# Edits to a minibinder against ApaG

The target was the Co2+/Mg2+ efflux protein ApaG from Gammaproteobacteria.

Target sequence: MSSKIPVDVVAQPEFLGRHEGKFAFSYTIHITNRSRQGITLRNRHWIITHADGTVEEVIGEGVIGKTPALGPGKSFSYTSGAVIPTPVGSMRGSYGFVTDEGQSFRADIPEFTLHTPDAPLH

Starting binder sequence: EIYEYFEALNPAQKKLFILLALFIKEKAEREGIDPPDALEEVLPEKGLKDNPEVEKVLEVFKKIGYDSFFEFLR

The two are predicted to dock like this:
């Protein structure tokens, strides 16, 4: 049996607008604890890739100034944002968690696309 | 506490908050100016100077302080 702690992460991005050649997006993240254990979010790691191939990384404590605790089956959602220099890009990464028993683990954030409504994707 | 002020905004106000926070930060860093000065430039450039929804968002910025609202980014 796998020892991986099941946590679902879903992202909903939205284009907000442009300013001086930069493109702003919001993203709403939904995190669900699918395990039988209590877990607490401790940190985040984002990998942001722009259409020109450049990459930014973000490492920080918590999310939106919080370290939410999720009991079994509970969810937490938050909205944040990013500015990128191209009309298309992507985000992926992971959240660091600790269980009530003290086990540290990471949950993947599946890659999602940031794009303006007018940008050709293919 | 900071999140509570943001959560009290309606969905459109939340989007506006994020949009303004992102562009104020980007402009302040790029031009080497303080966030309140960047705000005064961004609002007219986005056509938002007299928008009533902007007023509610600006009240939140004032309550939490410019340095603190960057915690809502990335």
């Amino acid at each position: 049996m796998s020892s991986k702690i099941p946590v679902d992460v879903v992202a909903q991005p939205e284009f907000l607008g442009r300013h001086e050649g930069k493109f702003a997006f919001s993203y709403t993240i939904h995190i669900t604890n699918r395990s039988r254990q209590g877990i607490t979010l401790r940190n985040r790691h984002w990998i942001i890739t722009h259409a020109d191939g450049t990459v930014e990384e973000v490492i920080g404590e918590g999310v939106i100034g919080k370290t939410p605790a999720l009991g079994p089956g509970k969810s937490f959602s938050y909205t944040s944002g990013a500015v990128i220099p191209t009309p298309v890009g992507s985000m992926r990464g992971s959240y660091g968690f600790v269980t009530d028993e003290g086990q540290s683990f990471r949950a993947d954030i599946p890659e999602f696309t940031l794009h303006t409504p007018d940008a050709p994707l293919h | 506490e900071i999140y509570e002020y943001f959560e009290a905004l309606n969905p459109a106000q939340k989007k506006l908050f994020i949009l303004l926070a992102l562009f104020i930060k980007e402009k302040a860093e790029r031009e080497g100016i303080d966030p309140p000065d960047a705000l005064e430039e961004v609002l007219p450039e986005k056509g938002l100077k007299d928008n009533p929804e902007v007023e509610k968002v600006l009240e939140v910025f004032k309550k939490i302080g410019y340095d603190s609202f960057f915690e809502f980014l990335r």

All structures and binding outcomes described here were predicted by computer, and none was measured.

1. Tyr3 to Arg and Leu19 to Ile were made together in the starting binder, the first parent, and the variant was predicted to be a weaker binder. Tyr3 had rested against target Ile64 and Lys66, and Leu19 against target Leu16. The variant could not be placed reliably on the target, so its contacts offered no explanation and neither edit could be singled out. Both were dropped.

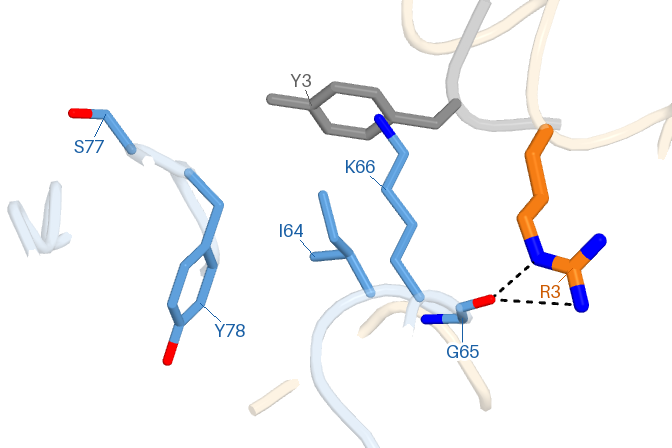
Tyr3 to Arg near target Ile64, Lys66 and Tyr78, with the old side chain gray, the new one orange and target residues blue. Here and below, any dashes link polar atoms that lie close in one sampled model; the text follows the consensus of the predictions, so the two can differ.

2. With Arg74 to Tyr at the binder's C terminus, the complex was predicted to be far more stable. Both residues used their backbone to hydrogen-bond with target Arg44, Trp46, Ser80 and Gly81, and both lay against target Val58 and Ala82. Tyrosine gave up a salt bridge to target Glu56, but reached target Ile48 and hydrogen-bonded to the backbone of target Val83. A ring with a polar tip probably suited this largely nonpolar patch better than a flexible, charged chain. This design became the parent.

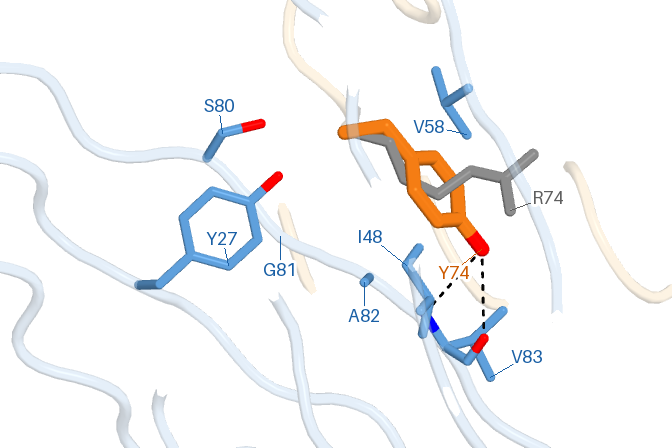
Arg74 to Tyr, with target Ile48, Val58, Ala82 and Val83.

3. Phe23 to Ile, in binder helix 2, appeared to leave predicted affinity lower. The phenyl ring had spanned target Gly17, Arg18, His19, Lys22, Ala24 and Val83, whereas isoleucine met only His19. Binder Lys27 and Arg30 also lost their salt bridges to target Glu20, although binder Glu26 and Lys46 gained hydrogen bonds to target His19. The smaller, branched side chain seemed unable to cover so broad a surface, and Phe23 was kept.

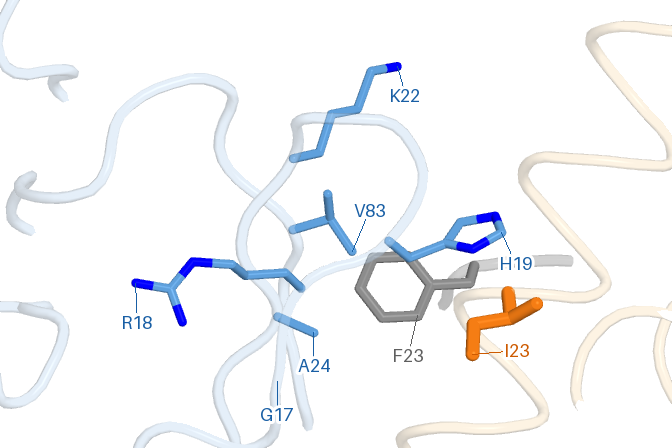
Phe23 to Ile, with target Gly17, His19, Lys22 and Ala24.

4. The Tyr74 to Met variant lost affinity in the prediction. Methionine retained the backbone hydrogen bonds and the packing with target Ile48, Val58 and Ala82, but made no hydrogen bond to the backbone of target Val83, a residue that binder Glu26 also ceased to touch. Nonpolar contact alone thus seemed insufficient to replace the ring and its hydroxyl. Tyr74 was retained.

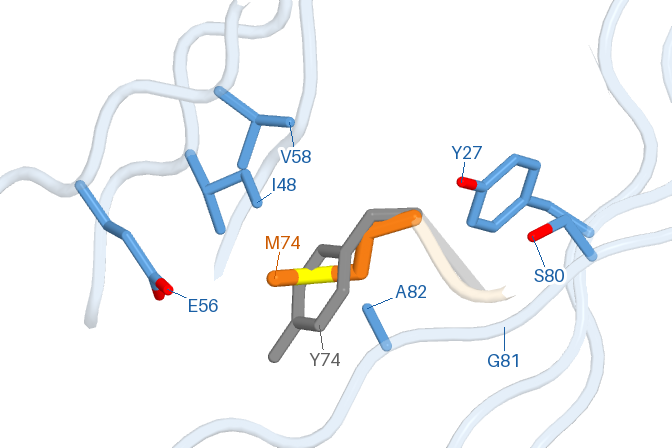
Tyr74 to Met, with target Ile48, Val58 and Ala82.

5. Once Leu22 to Phe and Tyr74 to Asp were made, the modelled interaction was severely undermined. In helix 2, Phe22 left target Gly81 and Ala82 for His19 and Lys22, and neighbouring binder Phe23 lost target Gly17, Arg18 and Lys22. Asp74 still touched target Val58 but no longer Ile48 or Ala82, and the hydrogen bonds to target Trp46, Ser80 and Val83 disappeared. Either added bulk at position 22 or a short, charged group at position 74 could have been costly. The parent was unchanged.

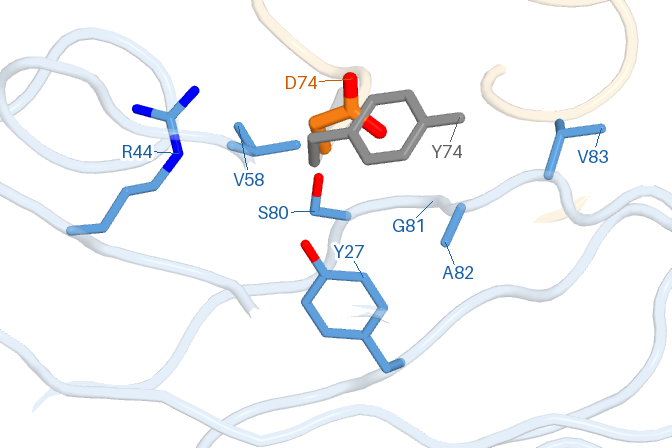
Tyr74 to Asp, with target Tyr27, Arg44, Val58 and Gly81.

6. The design carrying Leu22 to Ile and Glu45 to Gly, set against the parent, was a weaker predicted binder. Ile22 stayed on target Ala82 and Val83 but exchanged Gly81 for Ala24. Glycine removed the hydrogen bond and packing that Glu45, in helix 3, had made with target His19, and binder Phe23 lost part of its footprint. Both new residues favor helices less than those they replaced, which may have contributed, but their effects were not separated. Neither was kept.

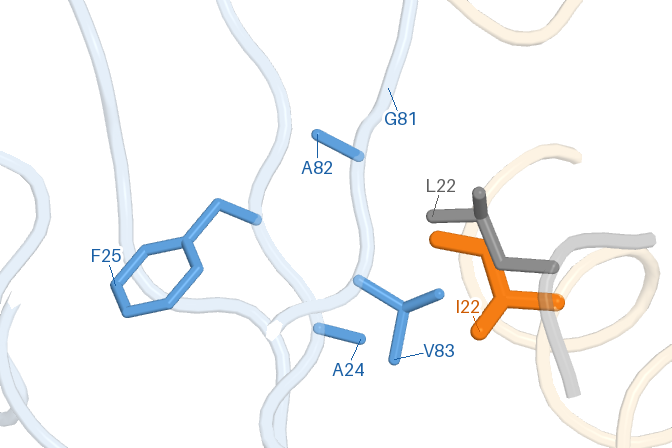
Leu22 to Ile, with target Ala24, Gly81, Ala82 and Val83.

7. When the binder acquired Phe72 to Tyr, in helix 5, the computed complex was more stable. The backbone hydrogen bond to target Ser80 persisted, and the ring now settled against target Ile64 and Gly65. Elsewhere, binder Tyr3 gained a hydrogen bond to the backbone of target Thr79, and binder Leu19 reached target Gly17. The new hydroxyl had no evident hydrogen-bond partner on the target, so the benefit may have come from better seating against this loop. The edit was carried forward.

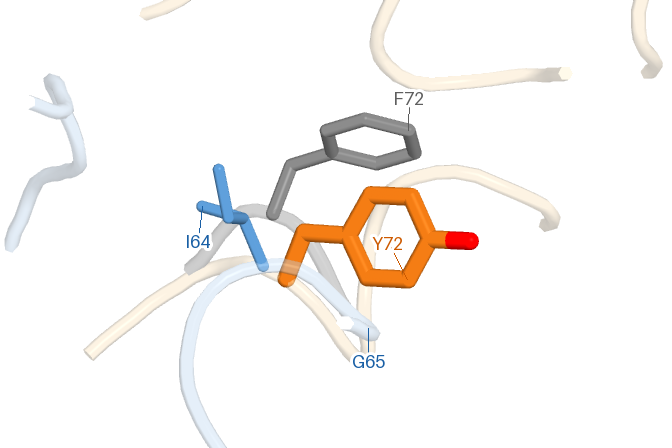
Phe72 to Tyr, with target Ile64 and Gly65.

8. Tyr3 to Ala, in helix 1, seemed to lower the expected affinity. Alanine only grazed target Lys66, giving up the contact with target Ile64 and the hydrogen bond to target Thr79, and binder Tyr72 slipped off target Gly65. A new salt bridge between binder Glu7 and target Lys66 apparently did not make up for the missing ring. Tyr3 stayed.

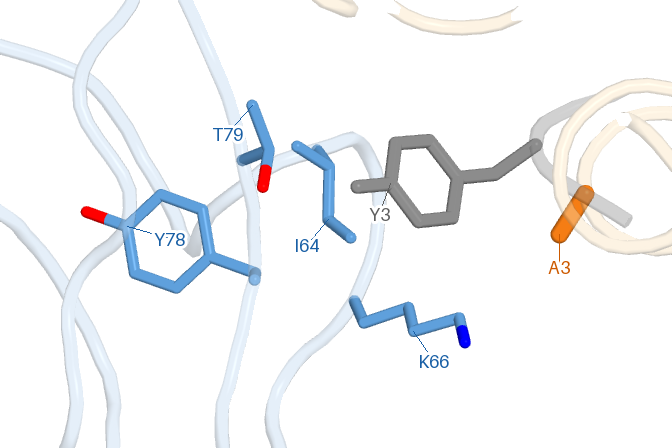
Tyr3 to Ala, with target Ile64, Lys66 and Thr79.

9. The Phe6 to Leu variant, also altered in helix 1, lost predicted affinity. Phe6 had leaned on target Thr79, whereas leucine made no lasting contact with the target. Binder Tyr3 lost its hydrogen bond to that threonine, and binder Tyr72 lost target Gly65, suggesting that the ring at position 6 helped to position the other aromatic residues. The edit was discarded.

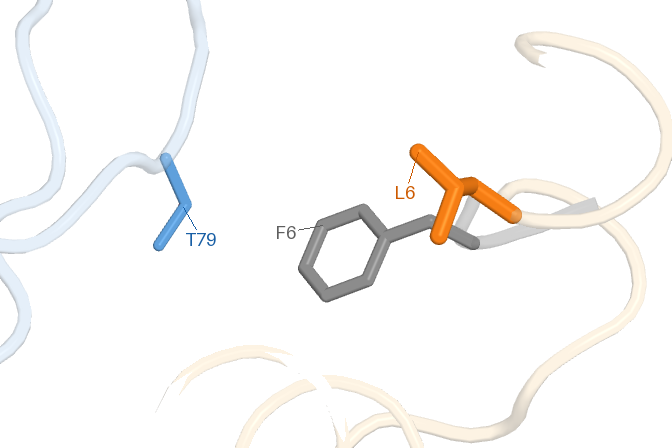
Phe6 to Leu, with target Thr79.

10. Once Leu22 to Phe was made alone, the predicted interaction was greatly weakened. Leucine had fitted against target Ala24, Gly81, Ala82 and Val83; phenylalanine kept only Val83 of these and met target His19 instead. Binder Leu19 and Phe23 both lost target Gly17. The ring was probably too large for the site, and this edit could have accounted for at least part of the loss in design 5. Leu22 was retained.

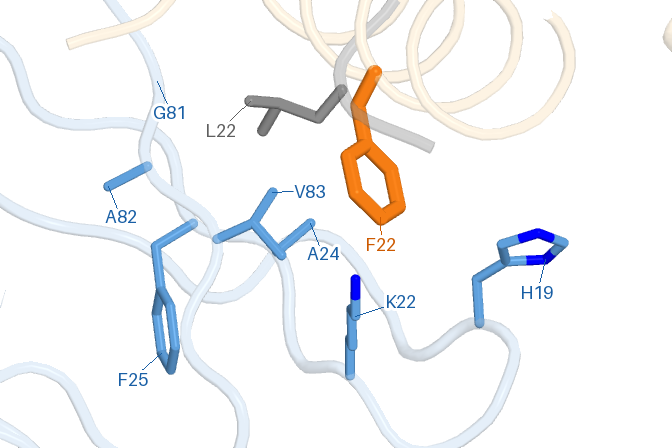
Leu22 to Phe, with target His19, Ala24, Gly81, Ala82 and Val83.

11. The variant with Glu45 to Gln and Lys46 to Met, both in helix 3, was predicted to be a stronger binder than the parent. Gln45 preserved the hydrogen bond and packing with target His19, and Met46 lay against the same histidine, where lysine had made no persistent contact. The added nonpolar contact may have helped, as may the removal of a negative charge near target Glu20, but neither edit was tested alone. Both entered the parent.

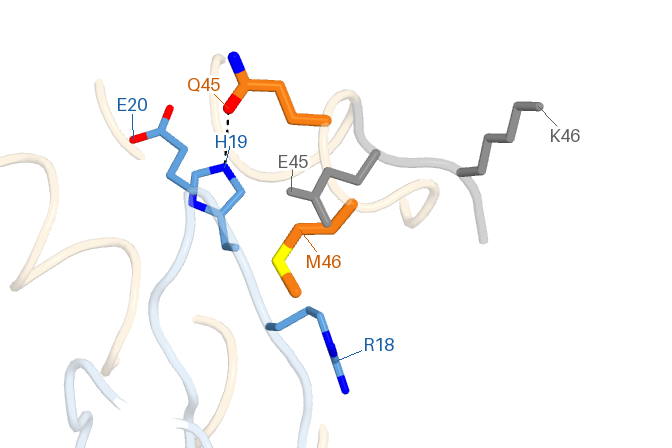
Glu45 to Gln and Lys46 to Met, with target Arg18, His19 and Glu20.

12. With Leu43 to Ile, in helix 3, the complex was expected to be about as stable as before. Neither side chain engaged the target consistently, which fitted a conservative exchange away from the interface. The parent kept Leu43.

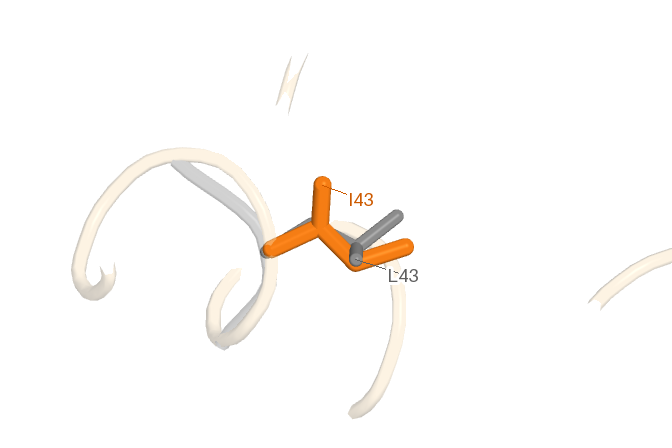
Leu43 to Ile, with no target residue near enough to be drawn.

13. Glu71 to Met, in helix 5, appeared to leave computed affinity lower. Glutamate had only brushed target Arg44, and methionine lay against target Gly65. Binder Ile18 gained contacts with target Thr79 and Ser80, and binder Glu26 a salt bridge to target Lys22. However, binder Tyr3 and Phe6 lost their hold on Thr79, and binder Leu19 left target Gly17. These losses may have outweighed the gains, and the edit was dropped.

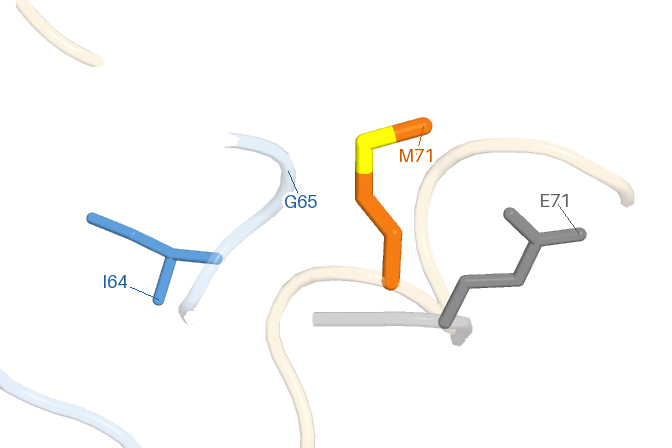
Glu71 to Met, with target Ile64 and Gly65.

14. The Tyr72 to Phe variant lost affinity in the model. Phenylalanine kept target Ile64 and the backbone hydrogen bond to target Ser80 but no longer reached target Gly65, and binder Tyr3 and Phe6 again disengaged from target Thr79. This reversal of design 7 supported the inference that the hydroxyl helped to seat the binder's aromatic group in this region. Tyr72 remained.

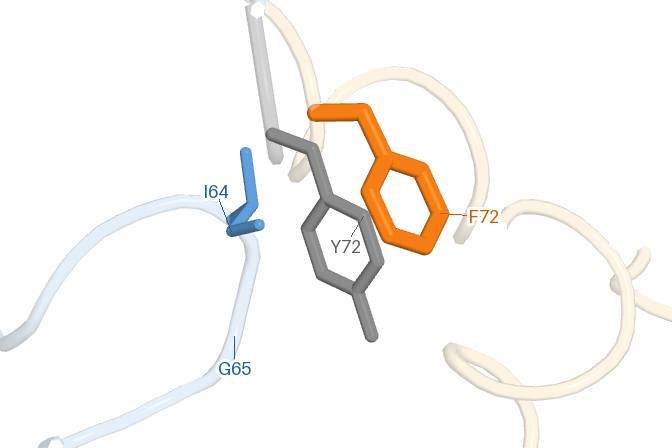
Tyr72 to Phe, with target Ile64 and Gly65.

15. After Lys15 to Arg and Ile18 to Leu were made in helix 2, the predicted interaction stayed much as in the parent. Arginine reproduced lysine's salt bridge to target Glu14 and its packing with target Glu14 and Leu16. Leu18 traded isoleucine's firm contact with Leu16 for glancing ones with target Leu16, Ser26, Thr79 and Ser80. Conserving charge and nonpolar character seemed sufficient, although opposing effects could not be excluded. The edits were not adopted.

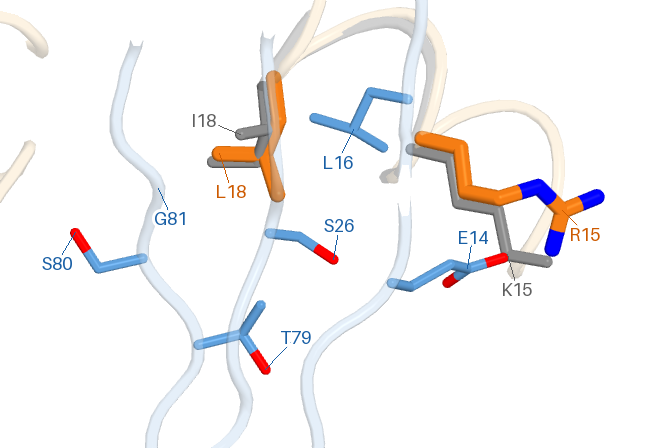
Lys15 to Arg and Ile18 to Leu, with target Glu14, Leu16, Ser26 and Thr79.

16. The design combining Phe6 to Tyr with Asn10 to Ser was computed to be a weaker binder than the parent. Tyr6 only skimmed target Thr79, binder Tyr3 moved its hydrogen bond from the backbone of target Thr79 to that of Gly65, and binder Leu22 lost target Ala24. Position 10, in a binder loop, had no stable target contact before or after, so any effect there was presumably indirect. Both edits were discarded.

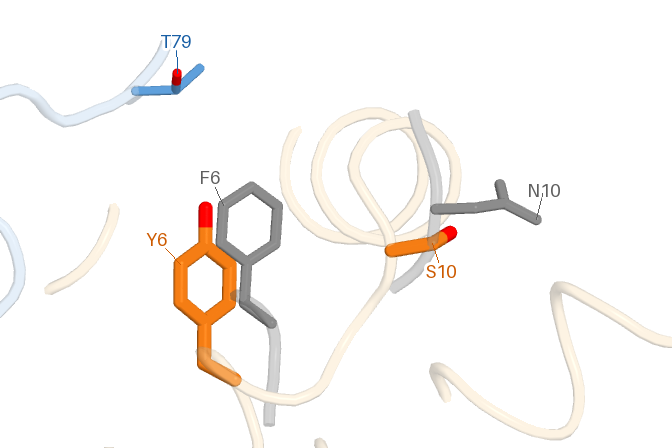
Phe6 to Tyr and Asn10 to Ser, with target Thr79.

17. Tyr3 to Ala together with Lys14 to Ile seemed to reduce predicted affinity. As in design 8, Ala3 lost target Ile64 and the hydrogen bond to target Thr79. Ile14, in helix 2, made a new contact with that threonine, while binder Phe6 lost its own. The isoleucine evidently did not compensate for removing the tyrosine, and the parent stood.

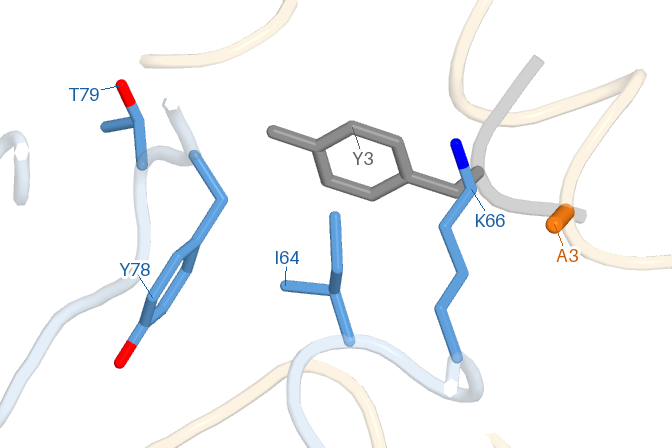
Tyr3 to Ala, with target Ile64, Lys66, Tyr78 and Thr79.

18. The variant with Phe6 to Tyr alone roughly kept its predicted affinity. Tyrosine rested on target Thr79 as phenylalanine had, so either ring appeared acceptable. The loss in design 16 therefore probably arose from Asn10 to Ser or from the combination. The parent retained Phe6.

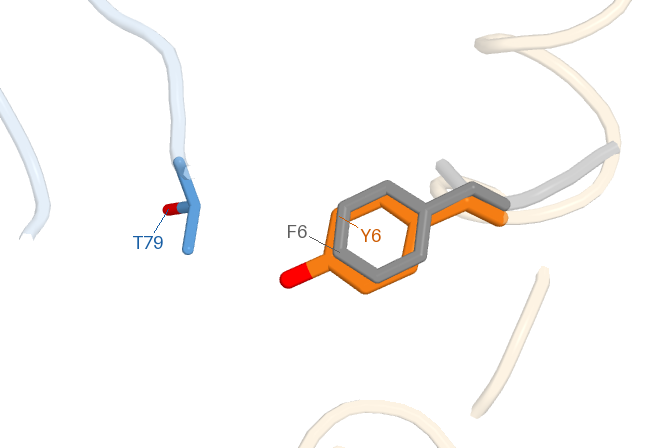
Phe6 to Tyr, with target Thr79.

The best design overall was design 11, which carried Glu45 to Gln, Lys46 to Met, Phe72 to Tyr and Arg74 to Tyr. It was predicted to bind far better than the starting binder, and its interface was modelled with confidence.

Final binder sequence: EIYEYFEALNPAQKKLFILLALFIKEKAEREGIDPPDALEEVLPQMGLKDNPEVEKVLEVFKKIGYDSFFEYLY

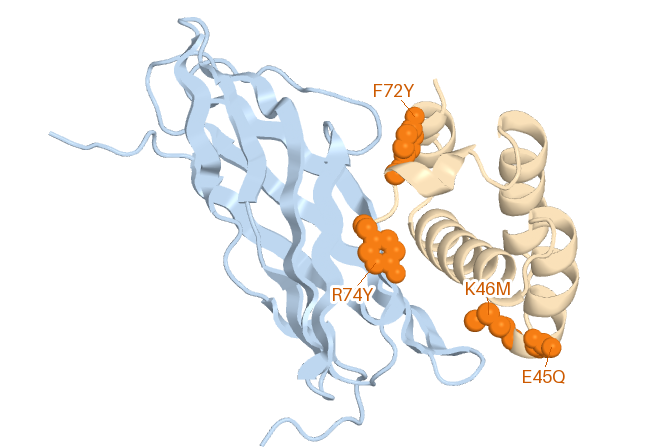
The final complex, with the target pale blue, the binder pale orange and the side chains that differ from the start as orange spheres.

The predictions favored a binder that covered the target's strands and adjoining loops with aromatic and nonpolar side chains. The largest gain came from tyrosine at binder position 74, which combined packing on target Ile48, Val58 and Ala82 with a hydrogen bond to the backbone of target Val83. In helix 2, they favored leucine at position 22, against target Ala24 and Gly81 through Val83, and a broad phenyl ring at position 23. Around target Ile64, Gly65 and Thr79, they favored tyrosines at binder positions 3 and 72, with phenylalanine or tyrosine at position 6. The neutral binder pair Gln45 and Met46 suited target His19, while positive residues at binder position 15 and at positions 27 and 30 paired with target Glu14 and Glu20, respectively.

The predictions disfavored a bulky ring at binder position 22, smaller aliphatic replacements for the rings at positions 3, 6 and 23, methionine at position 71, and each tested alternative to tyrosine at positions 72 and 74. New contacts did not raise predicted affinity in the designs that also loosened the binder's aromatic residues around target Thr79.